Mutating a minibinder against a DUF4304 protein

The target is a DUF4304 domain-containing protein from the Terrabacteria group of bacteria, and the sequence used here may represent just one domain of it.

Target sequence: MIGSPEVNKIIRKILSPVLRGNGFDKVKTRNNWADRDPCIWVLNIRAVKPHSFPSVSVSVWLGIYYKFISPDIPGRLLVDTDKDGKLIPKEWMCHIRNHLVLAELDQSKYTKSLRSSAEANRNDIWWIEPDGSNLEDVIHDIKIAFFNSRNSVV

The binder is a helical miniprotein of 76 residues.

Starting sequence: GKMERLKELKEELRKVVPEKYKLVVDDLGKSIEMWARNPGNVFMRDNVYSLAEKLLDQFKSEEAKSLLIEMIETAS

Predicted complex (target, then binder):
């Protein structure tokens, strides 16, 4: 069964270098920040194994946090800073939050085990096989989806 | 139509807000258009409402507030 260490390794191999080359100045595998004063772009990769399905679901979020607007959360939670004092908002604190859309809309071209529900047919969820056989294909598609989103927030 | 009206309202809002808000007005306008094209998408709607609420609280100009409200009503 594919696990988090294997997924993270391929993210660091395929996607993380692309992010660093495209203005992300803090790249931490699943959480990535680009300081674009007066805002911060946050790219978050969420991988979850559903209860009733052996494959791993992956969604990728691109958020925009505006430094001059209070965080989009109830209560008094502070945005974290790193050791250099740079703001590192969590993706769910961003004022604008979007999923990346599949670059290849027909995921069956590289994924064998798709759910039959409407959830599996979403254009913003990638599925990794339990044995990890399509892991590189999935992360490659995420890379292309990132380039597509860089030109548009849609 | 609706999309043209939304673009007109965004430009008017952009004119009346201080410089520091012009970027967020541009980005919000795109988010509102995206929501208008996907009216059943609760996530897109909630993104728009959450940011709009914060801007309405921060805007000092009643004209800016009215324009933003009209954008949301137009999109909904």
């Amino acid at each position: 069964m594919i696990g988090s260490p294997e997924v993270n390794k391929i993210i660091r191999k395929i996607l993380s270098p692309v992010l660093r080359g495209n203005g992300f100045d803090k790249v931490k595998t699943r959480n990535n920040w680009a300081d674009r004063d007066p805002c911060i772009w946050v790219l978050n990769i969420r991988a979850v194994k559903p209860h009733s399905f052996p494959s791993v679901s992956v969604s990728v979020w691109l958020g925009i946090y505006y430094k001059f607007i209070s965080p989009d959360i109830p209560g008094r939670l502070l945005v974290d800073t790193d050791k250099d004092g740079k703001l590192i908002p969590k993706e769910w604190m961003c004022h604008i939050r979007n999923h990346l859309v599949l670059a290849e809309l027909d995921q069956s071209k590289y994924t064998k085990s798709l759910r039959s529900s409407a959830e599996a047919n979403r254009n913003d969820i990638w599925w990794i096989e339990p044995d990890g056989s399509n892991l590189e294909d999935v992360i490659h598609d995420i890379k292309i989806a990132f380039f597509n989103s860089r030109n548009s927030v849609v | 139509g609706k999309m043209e009206r939304l673009k007109e309202l965004k430009e008017e809002l952009r004119k009346v807000v201080p410089e520091k808000y012009k970027l967020v007005v541009d980005d919000l306008g795109k988010s509102i258009e995206m929501w208008a094209r996907n009216p059943g998408n609760v996530f897109m709607r909630d993104n728009v409402y959450s940011l709009a609420e914060k801007l309405l609280d921060q805007f000092k100009s009643e004209e800016a507030k009215s324009l933003l409200i009209e954008m949301i009503e137009t999109a909904s």

The site on the target combines strand residues, including Trp61, Tyr66 and the stretch from His95 to Asn98, with loop residues at Pro38, from Phe68 to Asp72, and near the C terminus. It offers aromatic and aliphatic surface, exposed backbone and a few charges. Every structure and every effect on binding described here comes from computation, not experiment.

The starting binder meets this site with two helices. From helix 2, Tyr21, Leu23, Val24, Asp27 and Lys30 reach the target, mainly around its Tyr66 and Phe68. From helix 3, Phe43, Asn47, Ser50, Leu51 and Lys54 run from the target's Trp61 across to its Asp72. Each design is made from, and compared with, the best one so far, called the reference. Mutations always refer to the binder.

The first design is Asn41Asp, at a loop position with no lasting contact to the target. Incorporating it is predicted to leave affinity about the same. The aspartate makes no lasting contact either, so its charge probably has little to act on. The starting design remains the reference.

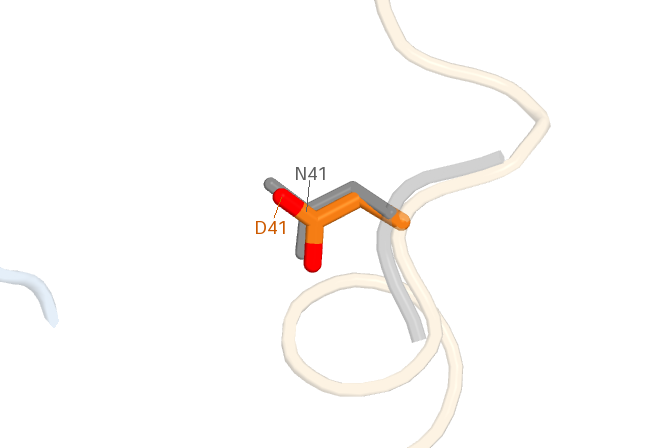
Asn41Asp, with the old side chain in gray and the new in orange; target residues, blue in these close-ups, are too distant to appear here. In every panel, a dashed line is a polar contact in that particular model; the discussion ignores those that don't recur across predictions.

Lys30Val/Phe43Ser changes both contacting helices. The binder's Lys30 rests against the target's Val153, and Phe43 lies against the target's Trp61 and Arg97. In predicted binding, this variant is impaired, and it cannot be placed reliably on the target. Both replacements are shorter and may give up useful surface, but the loss cannot be assigned to either alone. The pair is dropped.

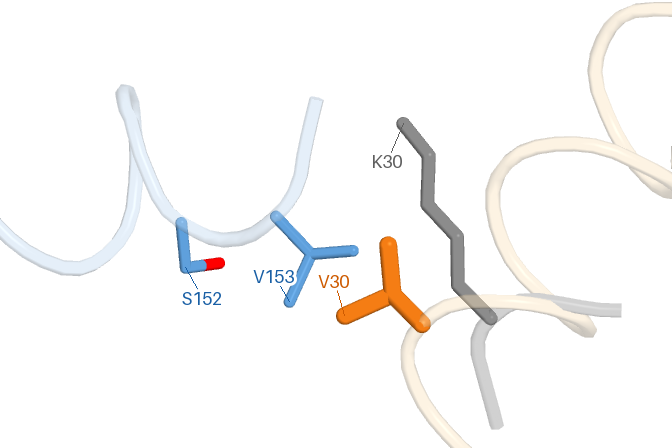
Lys30Val, shown with the target's Ser152 and Val153.

Glu11Lys/Glu53Lys reverses a charge on helix 1 and another on helix 3, where neither glutamate steadily touches the target. The predicted result for binding is a gain over the reference. The lysines also stay clear of the target, but elsewhere the binder's Lys20 now meets the target's Phe68, and its Val24 meets the target's Ile69. A more positive binder might sit a little differently on the site, although this is an inference and the two mutations are not separated. This design becomes the reference.

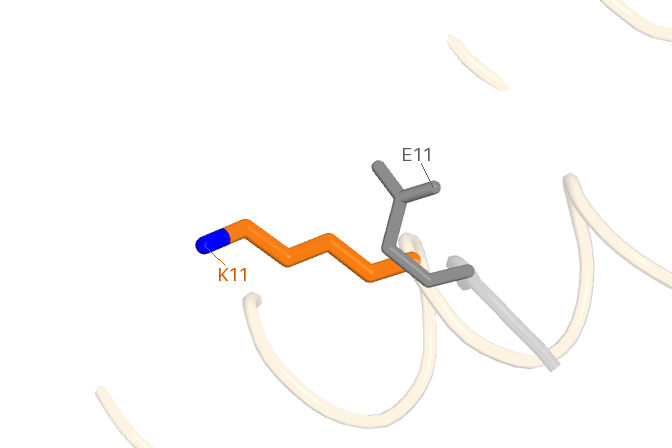
Glu11Lys, with no target residue near enough to draw.

In Met34Tyr/Phe43Glu, the outgoing methionine on helix 2 only grazes the target's Asn98, while the phenylalanine lies against the target's Trp61 and Arg97. It would seem from the prediction that the pair leaves affinity about where it was. Tyr34 finds no steady partner. Glu43 still leans on Trp61 and forms a salt bridge with Arg97, while the binder's Lys54 loses its hydrogen bond to the target's Ser70. A charge pair may be making up for the missing ring, though the glutamate is not tested alone. The reference stays.

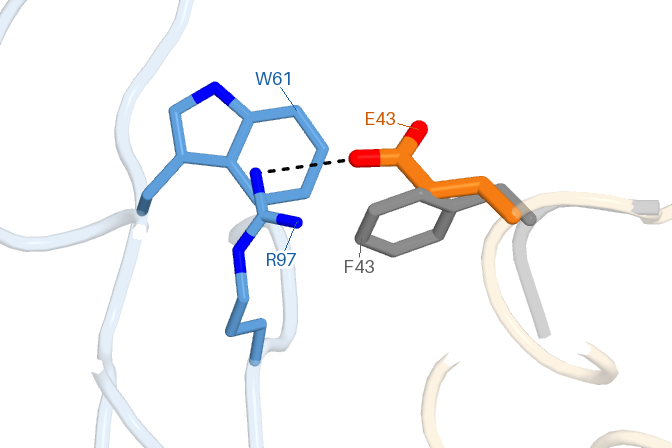
Phe43Glu, shown with the target's Trp61 and Arg97.

Lys20Glu replaces a helix 2 lysine that lies against the target's Phe68. Incorporating it is expected to reduce affinity sharply, and the model no longer settles on a dependable binding arrangement. Lysine has a long hydrocarbon stem that can rest on a ring, whereas glutamate is shorter and brings a negative charge close to it. That is a plausible cause, and Lys20 is kept.

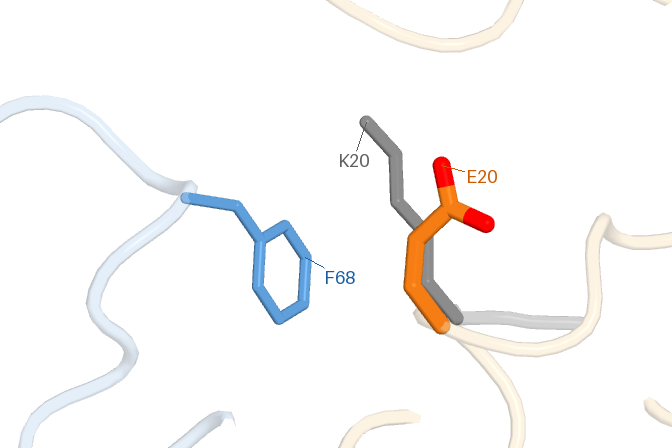
Lys20Glu, shown with the target's Phe68.

Leu51Tyr alters the middle of helix 3, where the leucine nestles against the target's His95 and Ile96. In computed binding, the variant is severely impaired, and its position on the target is uncertain. The likely explanation is that a large, rigid ring with a polar tip does not fit a space suited to leucine. The mutation is discarded.

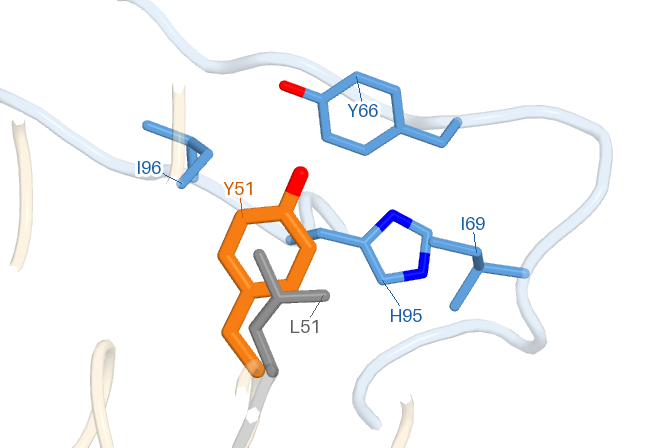
Leu51Tyr, overlaid on the reference's pose, with the target's Tyr66, Ile69, His95 and Ile96.

Met44Arg changes a helix 3 residue that has no persistent contact with the target. For binding, the prediction is a gain over the reference. The arginine brushes the target's Asn98 and Val154, and the binder's Lys30 now rests on Val154 too, while the contacts of binder Lys20 with target Phe68 and binder Val24 with target Ile69 fade. A long polar side chain may suit this edge of the site, but such light contact explains the gain only in part. Arg44 is carried forward in the new reference.

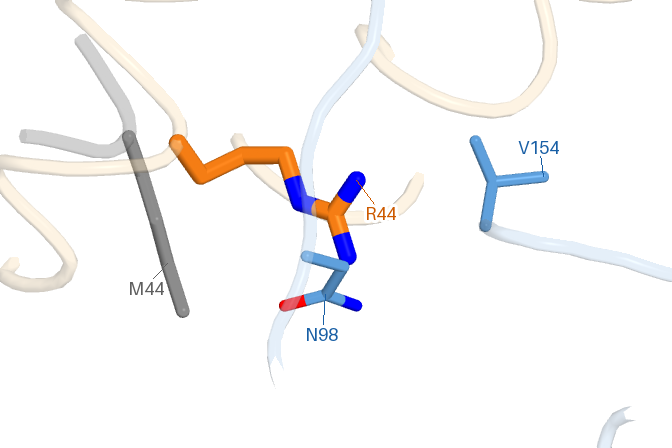
Met44Arg, shown with the target's Asn98 and Val154.

Phe43Tyr adds a hydroxyl to the ring that lies against the target's Trp61 and Arg97. The change appears to leave predicted affinity lower. The tyrosine keeps both contacts and even adds a hydrogen bond to Arg97, so the contacts do not account for the loss. In general, a hydroxyl must give up water to enter an interface, and a new hydrogen bond need not repay that cost. Phe43 stays.

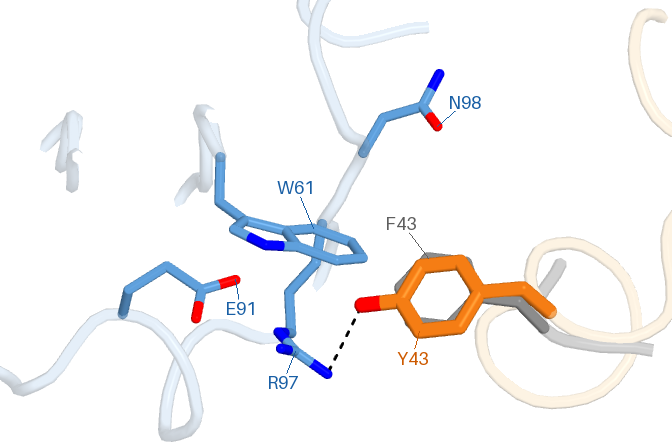
Phe43Tyr, shown with the target's Trp61, Glu91, Arg97 and Asn98.

Leu23Met/Asp27Phe changes neighboring turns of helix 2. Leu23 sits by the target's Pro38, and Asp27 both touches and hydrogen-bonds to the target's Tyr66. Incorporating the pair is predicted to reduce affinity greatly, and no trustworthy complex emerges. Phenylalanine cannot make the aspartate's hydrogen bond and needs much more room, which makes it the natural suspect, but the methionine cannot be ruled out. Neither is kept.

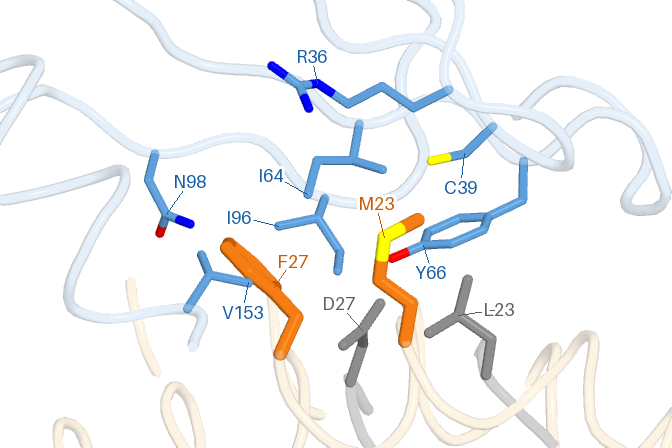
Asp27Phe and Leu23Met, shown with the target's Arg36, Cys39, Ile64, Tyr66, Ile96, Asn98 and Val153.

Asn47Asp/Leu55Val falls on helix 3. In the reference, Asn47 hydrogen-bonds to the backbone of the target's His95 and Arg97 and touches its Ile96, while Leu55 contacts the target's Ile69. Predicted binding for this variant is heavily impaired, with no reliable placement on the target. An amide can donate hydrogen bonds to backbone carbonyls, which a charged aspartate cannot, and valine has less reach than leucine and is less favorable in a helix. Either could matter, and the reference stands.

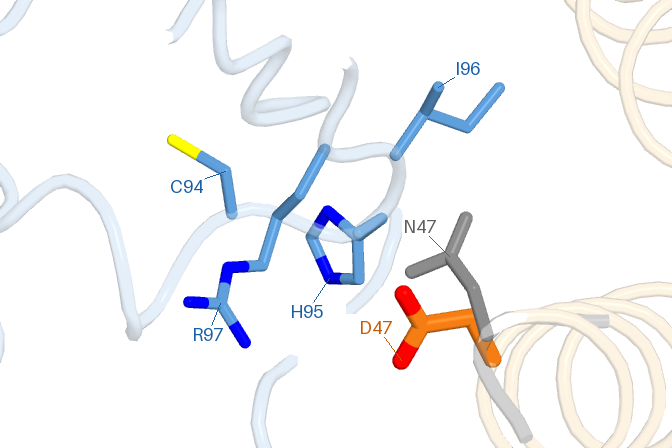
Asn47Asp, shown with the target's Cys94, His95, Ile96 and Arg97.

Asn47Gln lengthens that same asparagine, which bonds to the backbone of the target's His95 and Arg97 and touches its Ile96. The computed effect on binding is a gain over the reference. The glutamine keeps the backbone hydrogen bond to Arg97, gives up the one to His95, and lies along all three residues. Its extra methylene probably improves the fit while preserving the amide, and glutamine also tends to favor a helix more than asparagine does. This design is the new reference.

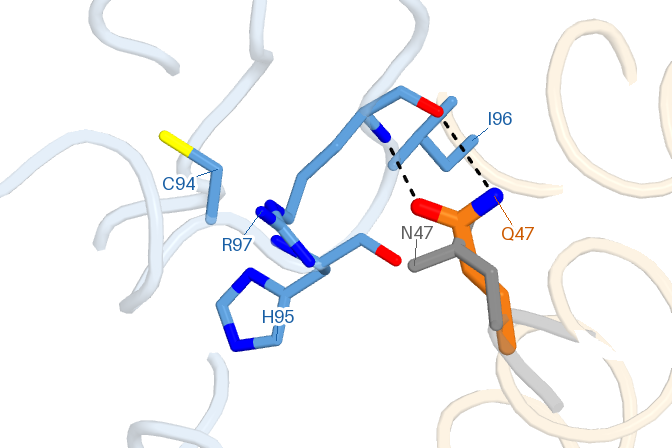
Asn47Gln, shown with the target's Cys94, His95, Ile96 and Arg97.

Val42Lys sits near the start of helix 3, where the valine has no regular contact with the target. It seems to leave modelled affinity roughly where it was. The lysine also finds no partner, which suggests that adding positive charge does not help everywhere on the binder. The mutation is not adopted.

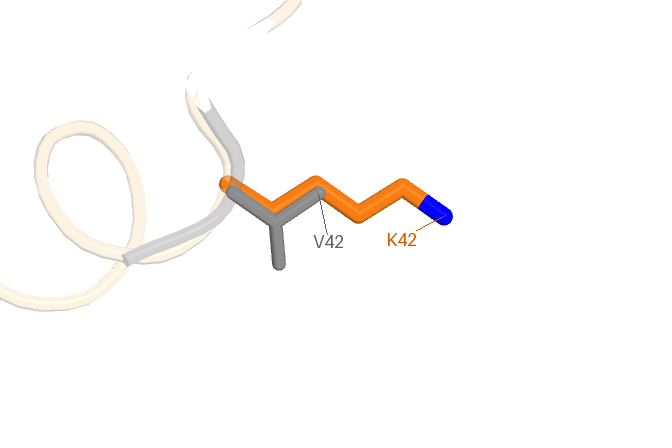
Val42Lys, with no target residue close enough to show.

Lys10Gln removes a charge from helix 1, at a residue that does not steadily meet the target. Incorporating it is predicted to lower affinity by a large margin. The glutamine stays away from the target too, yet the interface shifts. The binder's Gln47 and Leu51 both lose the target's His95, while its Asp27 gains the target's Ile96, its Gln58 meets the target's Ile69, and its Arg44 hydrogen-bonds to the target's Asn98. Losing His95 may matter, but the contacts do not show how so remote a change acts. Lys10 is retained.

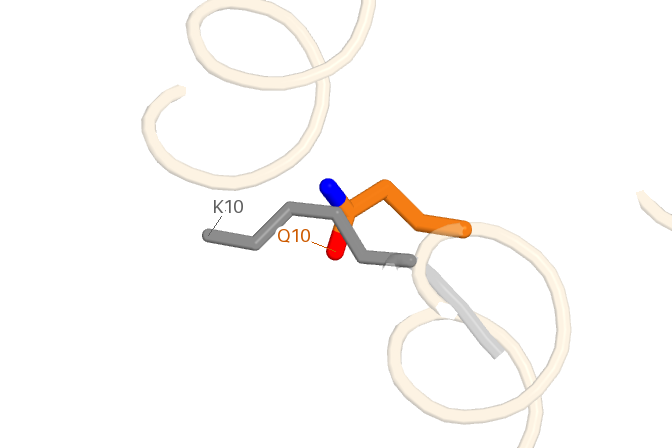
Lys10Gln, with no target residue within drawing range.

Tyr49Leu replaces a helix 3 tyrosine that likewise has no stable contact with the target. In predicted binding, the variant is strongly impaired. The leucine makes no steady contact, but again the binder's Gln47 loses the target's His95 as its Arg44 gains a hydrogen bond to the target's Asn98. The tyrosine may help position helix 3 within the binder, and the repeated pattern hints that the His95 contact is worth more than the Asn98 bond. The reference is unchanged.

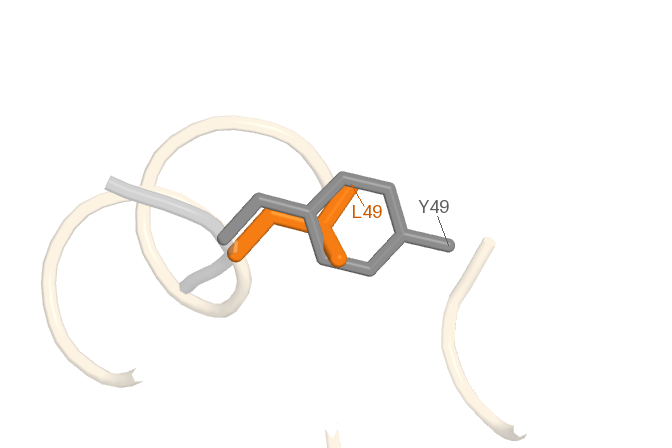
Tyr49Leu, with no target residue near enough to appear.

Arg44Lys/Leu51Met makes two conservative swaps on helix 3. Arg44 lightly touches the target's Arg97, Asn98 and Val154, and Leu51 fits against the target's Ile69, His95 and Ile96. The predicted result for binding is a loss relative to the reference. Lys44 hydrogen-bonds to Asn98 and the backbone of Arg97, and Met51 adds the target's Tyr66 to the leucine's partners. The binder's Lys20 and Val24 regain the target's Phe68 and Ile69, respectively, while its Lys30 leaves the target's Val154. These mostly added contacts do not explain the loss, and neither mutation is isolated. Both are dropped.

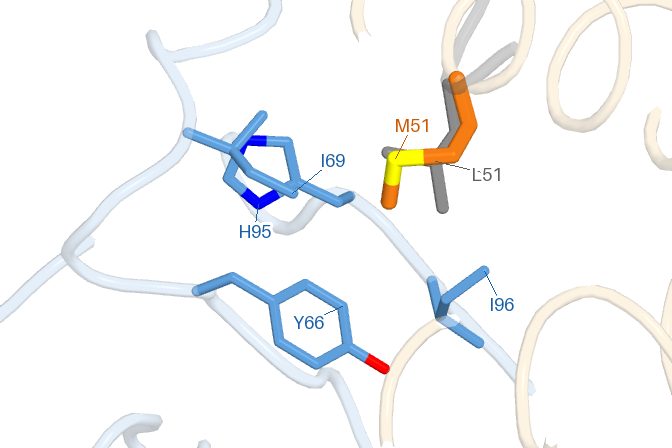
Leu51Met, shown with the target's Tyr66, Ile69, His95 and Ile96.

Val24Phe/Gln47Asp touches both parts of the interface. Val24 sits against the target's Tyr66 and Phe68, and Gln47 lies along the target's His95 to Arg97, bonding to the backbone of Arg97. The pair appears to leave computed affinity far lower, and the bound arrangement becomes uncertain. Phenylalanine may crowd the two target rings, and aspartate removes the amide. Both designs with Asp47 fare badly, although each carries a second mutation. The reference holds.

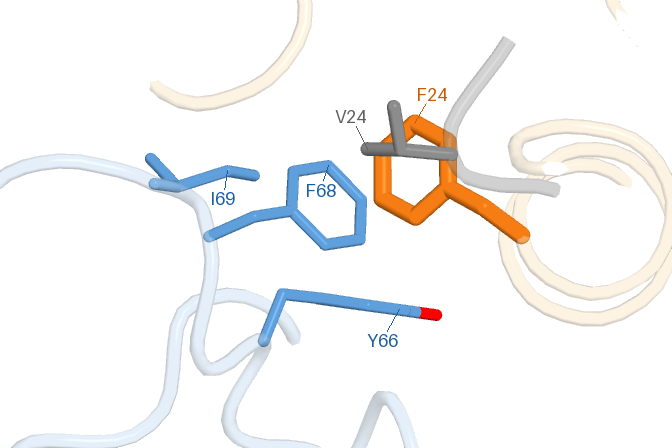
Val24Phe, shown with the target's Tyr66, Phe68 and Ile69.

Ile72Val trims a residue on the binder's helix 4 that makes no sustained contact with the target. Incorporating it is expected to make little difference to affinity. The valine is also out of contact, and the binder presumably tolerates one less methyl group here. The reference keeps its isoleucine.

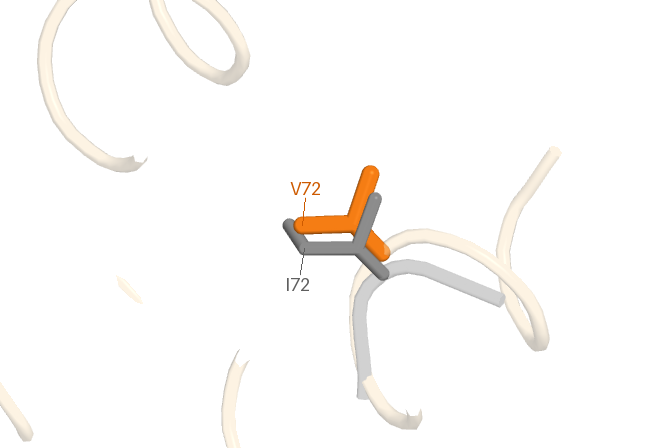
Ile72Val, with no target residue close enough to be drawn.

Lys20Met revisits the helix 2 lysine, which now only skims the target's Phe68. In predicted binding, the variant is essentially unchanged. The methionine settles against Phe68 and the binder's Val24 reaches the target's Ile69, but the binder's Ser50 and Lys54 lose their hydrogen bonds to the target's Asp72 and Pro71 backbone, respectively. These changes may cancel. Set beside the glutamate result, this suggests that position 20 accepts a long neutral or positive side chain but not an acidic one. The reference stays as it is.

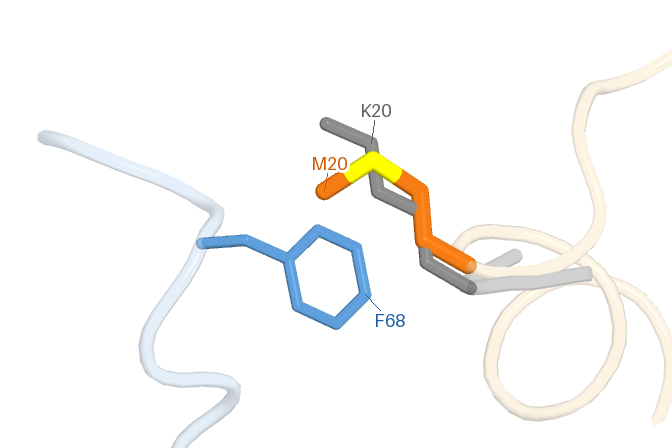
Lys20Met, shown with the target's Phe68.

In Leu23Ile/Gln47Tyr, the outgoing leucine just reaches the target's Pro38 and Cys39, while the glutamine spans the target's His95 to Arg97 and bonds to the Arg97 backbone. The modelled outcome for binding is a loss relative to the reference. Ile23 contacts the target's Cys39 and Phe68, but Tyr47 retains only Ile96. Elsewhere the binder's Val24 meets the target's Ile69, and its Gln58 hydrogen-bonds to the backbone of the target's Ser70. Giving up the glutamine's contacts is a likely cost, though the isoleucine may contribute. The pair is not kept.

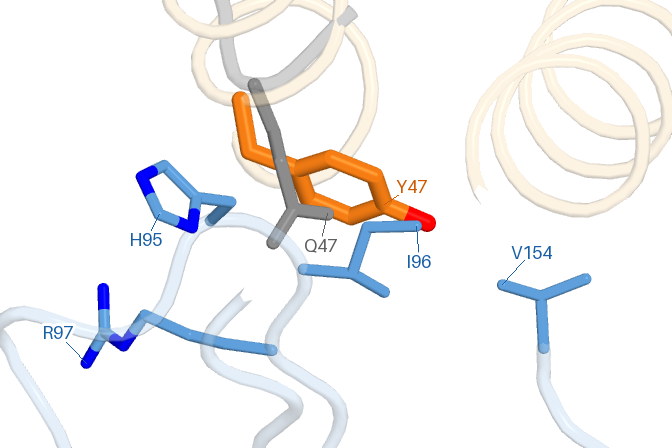
Gln47Tyr, shown with the target's His95, Ile96, Arg97 and Val154.

The best design overall is therefore Glu11Lys/Met44Arg/Asn47Gln/Glu53Lys. It is predicted to bind far better than the starting design, and its interface is modelled with confidence.

Final sequence: GKMERLKELKKELRKVVPEKYKLVVDDLGKSIEMWARNPGNVFRRDQVYSLAKKLLDQFKSEEAKSLLIEMIETAS

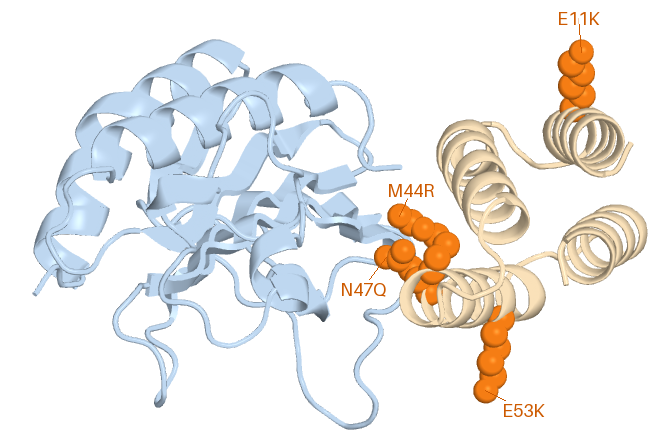
The final complex, with the target in pale blue, the binder in pale orange and the side chains that differ from the start as orange spheres.

The predictions favor a binder whose helix 3 fits closely along the target's His95 to Arg97. That means an amide at binder position 47, preferably glutamine, bonding to the target's backbone, and leucine at 51 against the target's Ile69, His95 and Ile96. Phenylalanine at 43 suits the target's Trp61 and Arg97 better than tyrosine does, with glutamate a possible alternative, and arginine is preferred to methionine at 44. The binder's Ser50 and Lys54 supply polar contacts to the target's Pro71 and Asp72. On helix 2, the favored arrangement has Tyr21 and a compact Val24 against the target's Phe68, Asp27 bonding to the target's Tyr66, Lys30 by the target's Val154, and lysine or methionine at 20.

The predictions argue against glutamate at binder position 20 and tyrosine at 51 and, less certainly because the mutations come in pairs, against aspartate or tyrosine at 47 and phenylalanine at 24 or 27. Away from the interface, they favor the lysine pair at 11 and 53 and keeping Lys10 and Tyr49. A residue that makes no contact is not necessarily free to change, and an extra hydrogen bond does not by itself raise predicted affinity.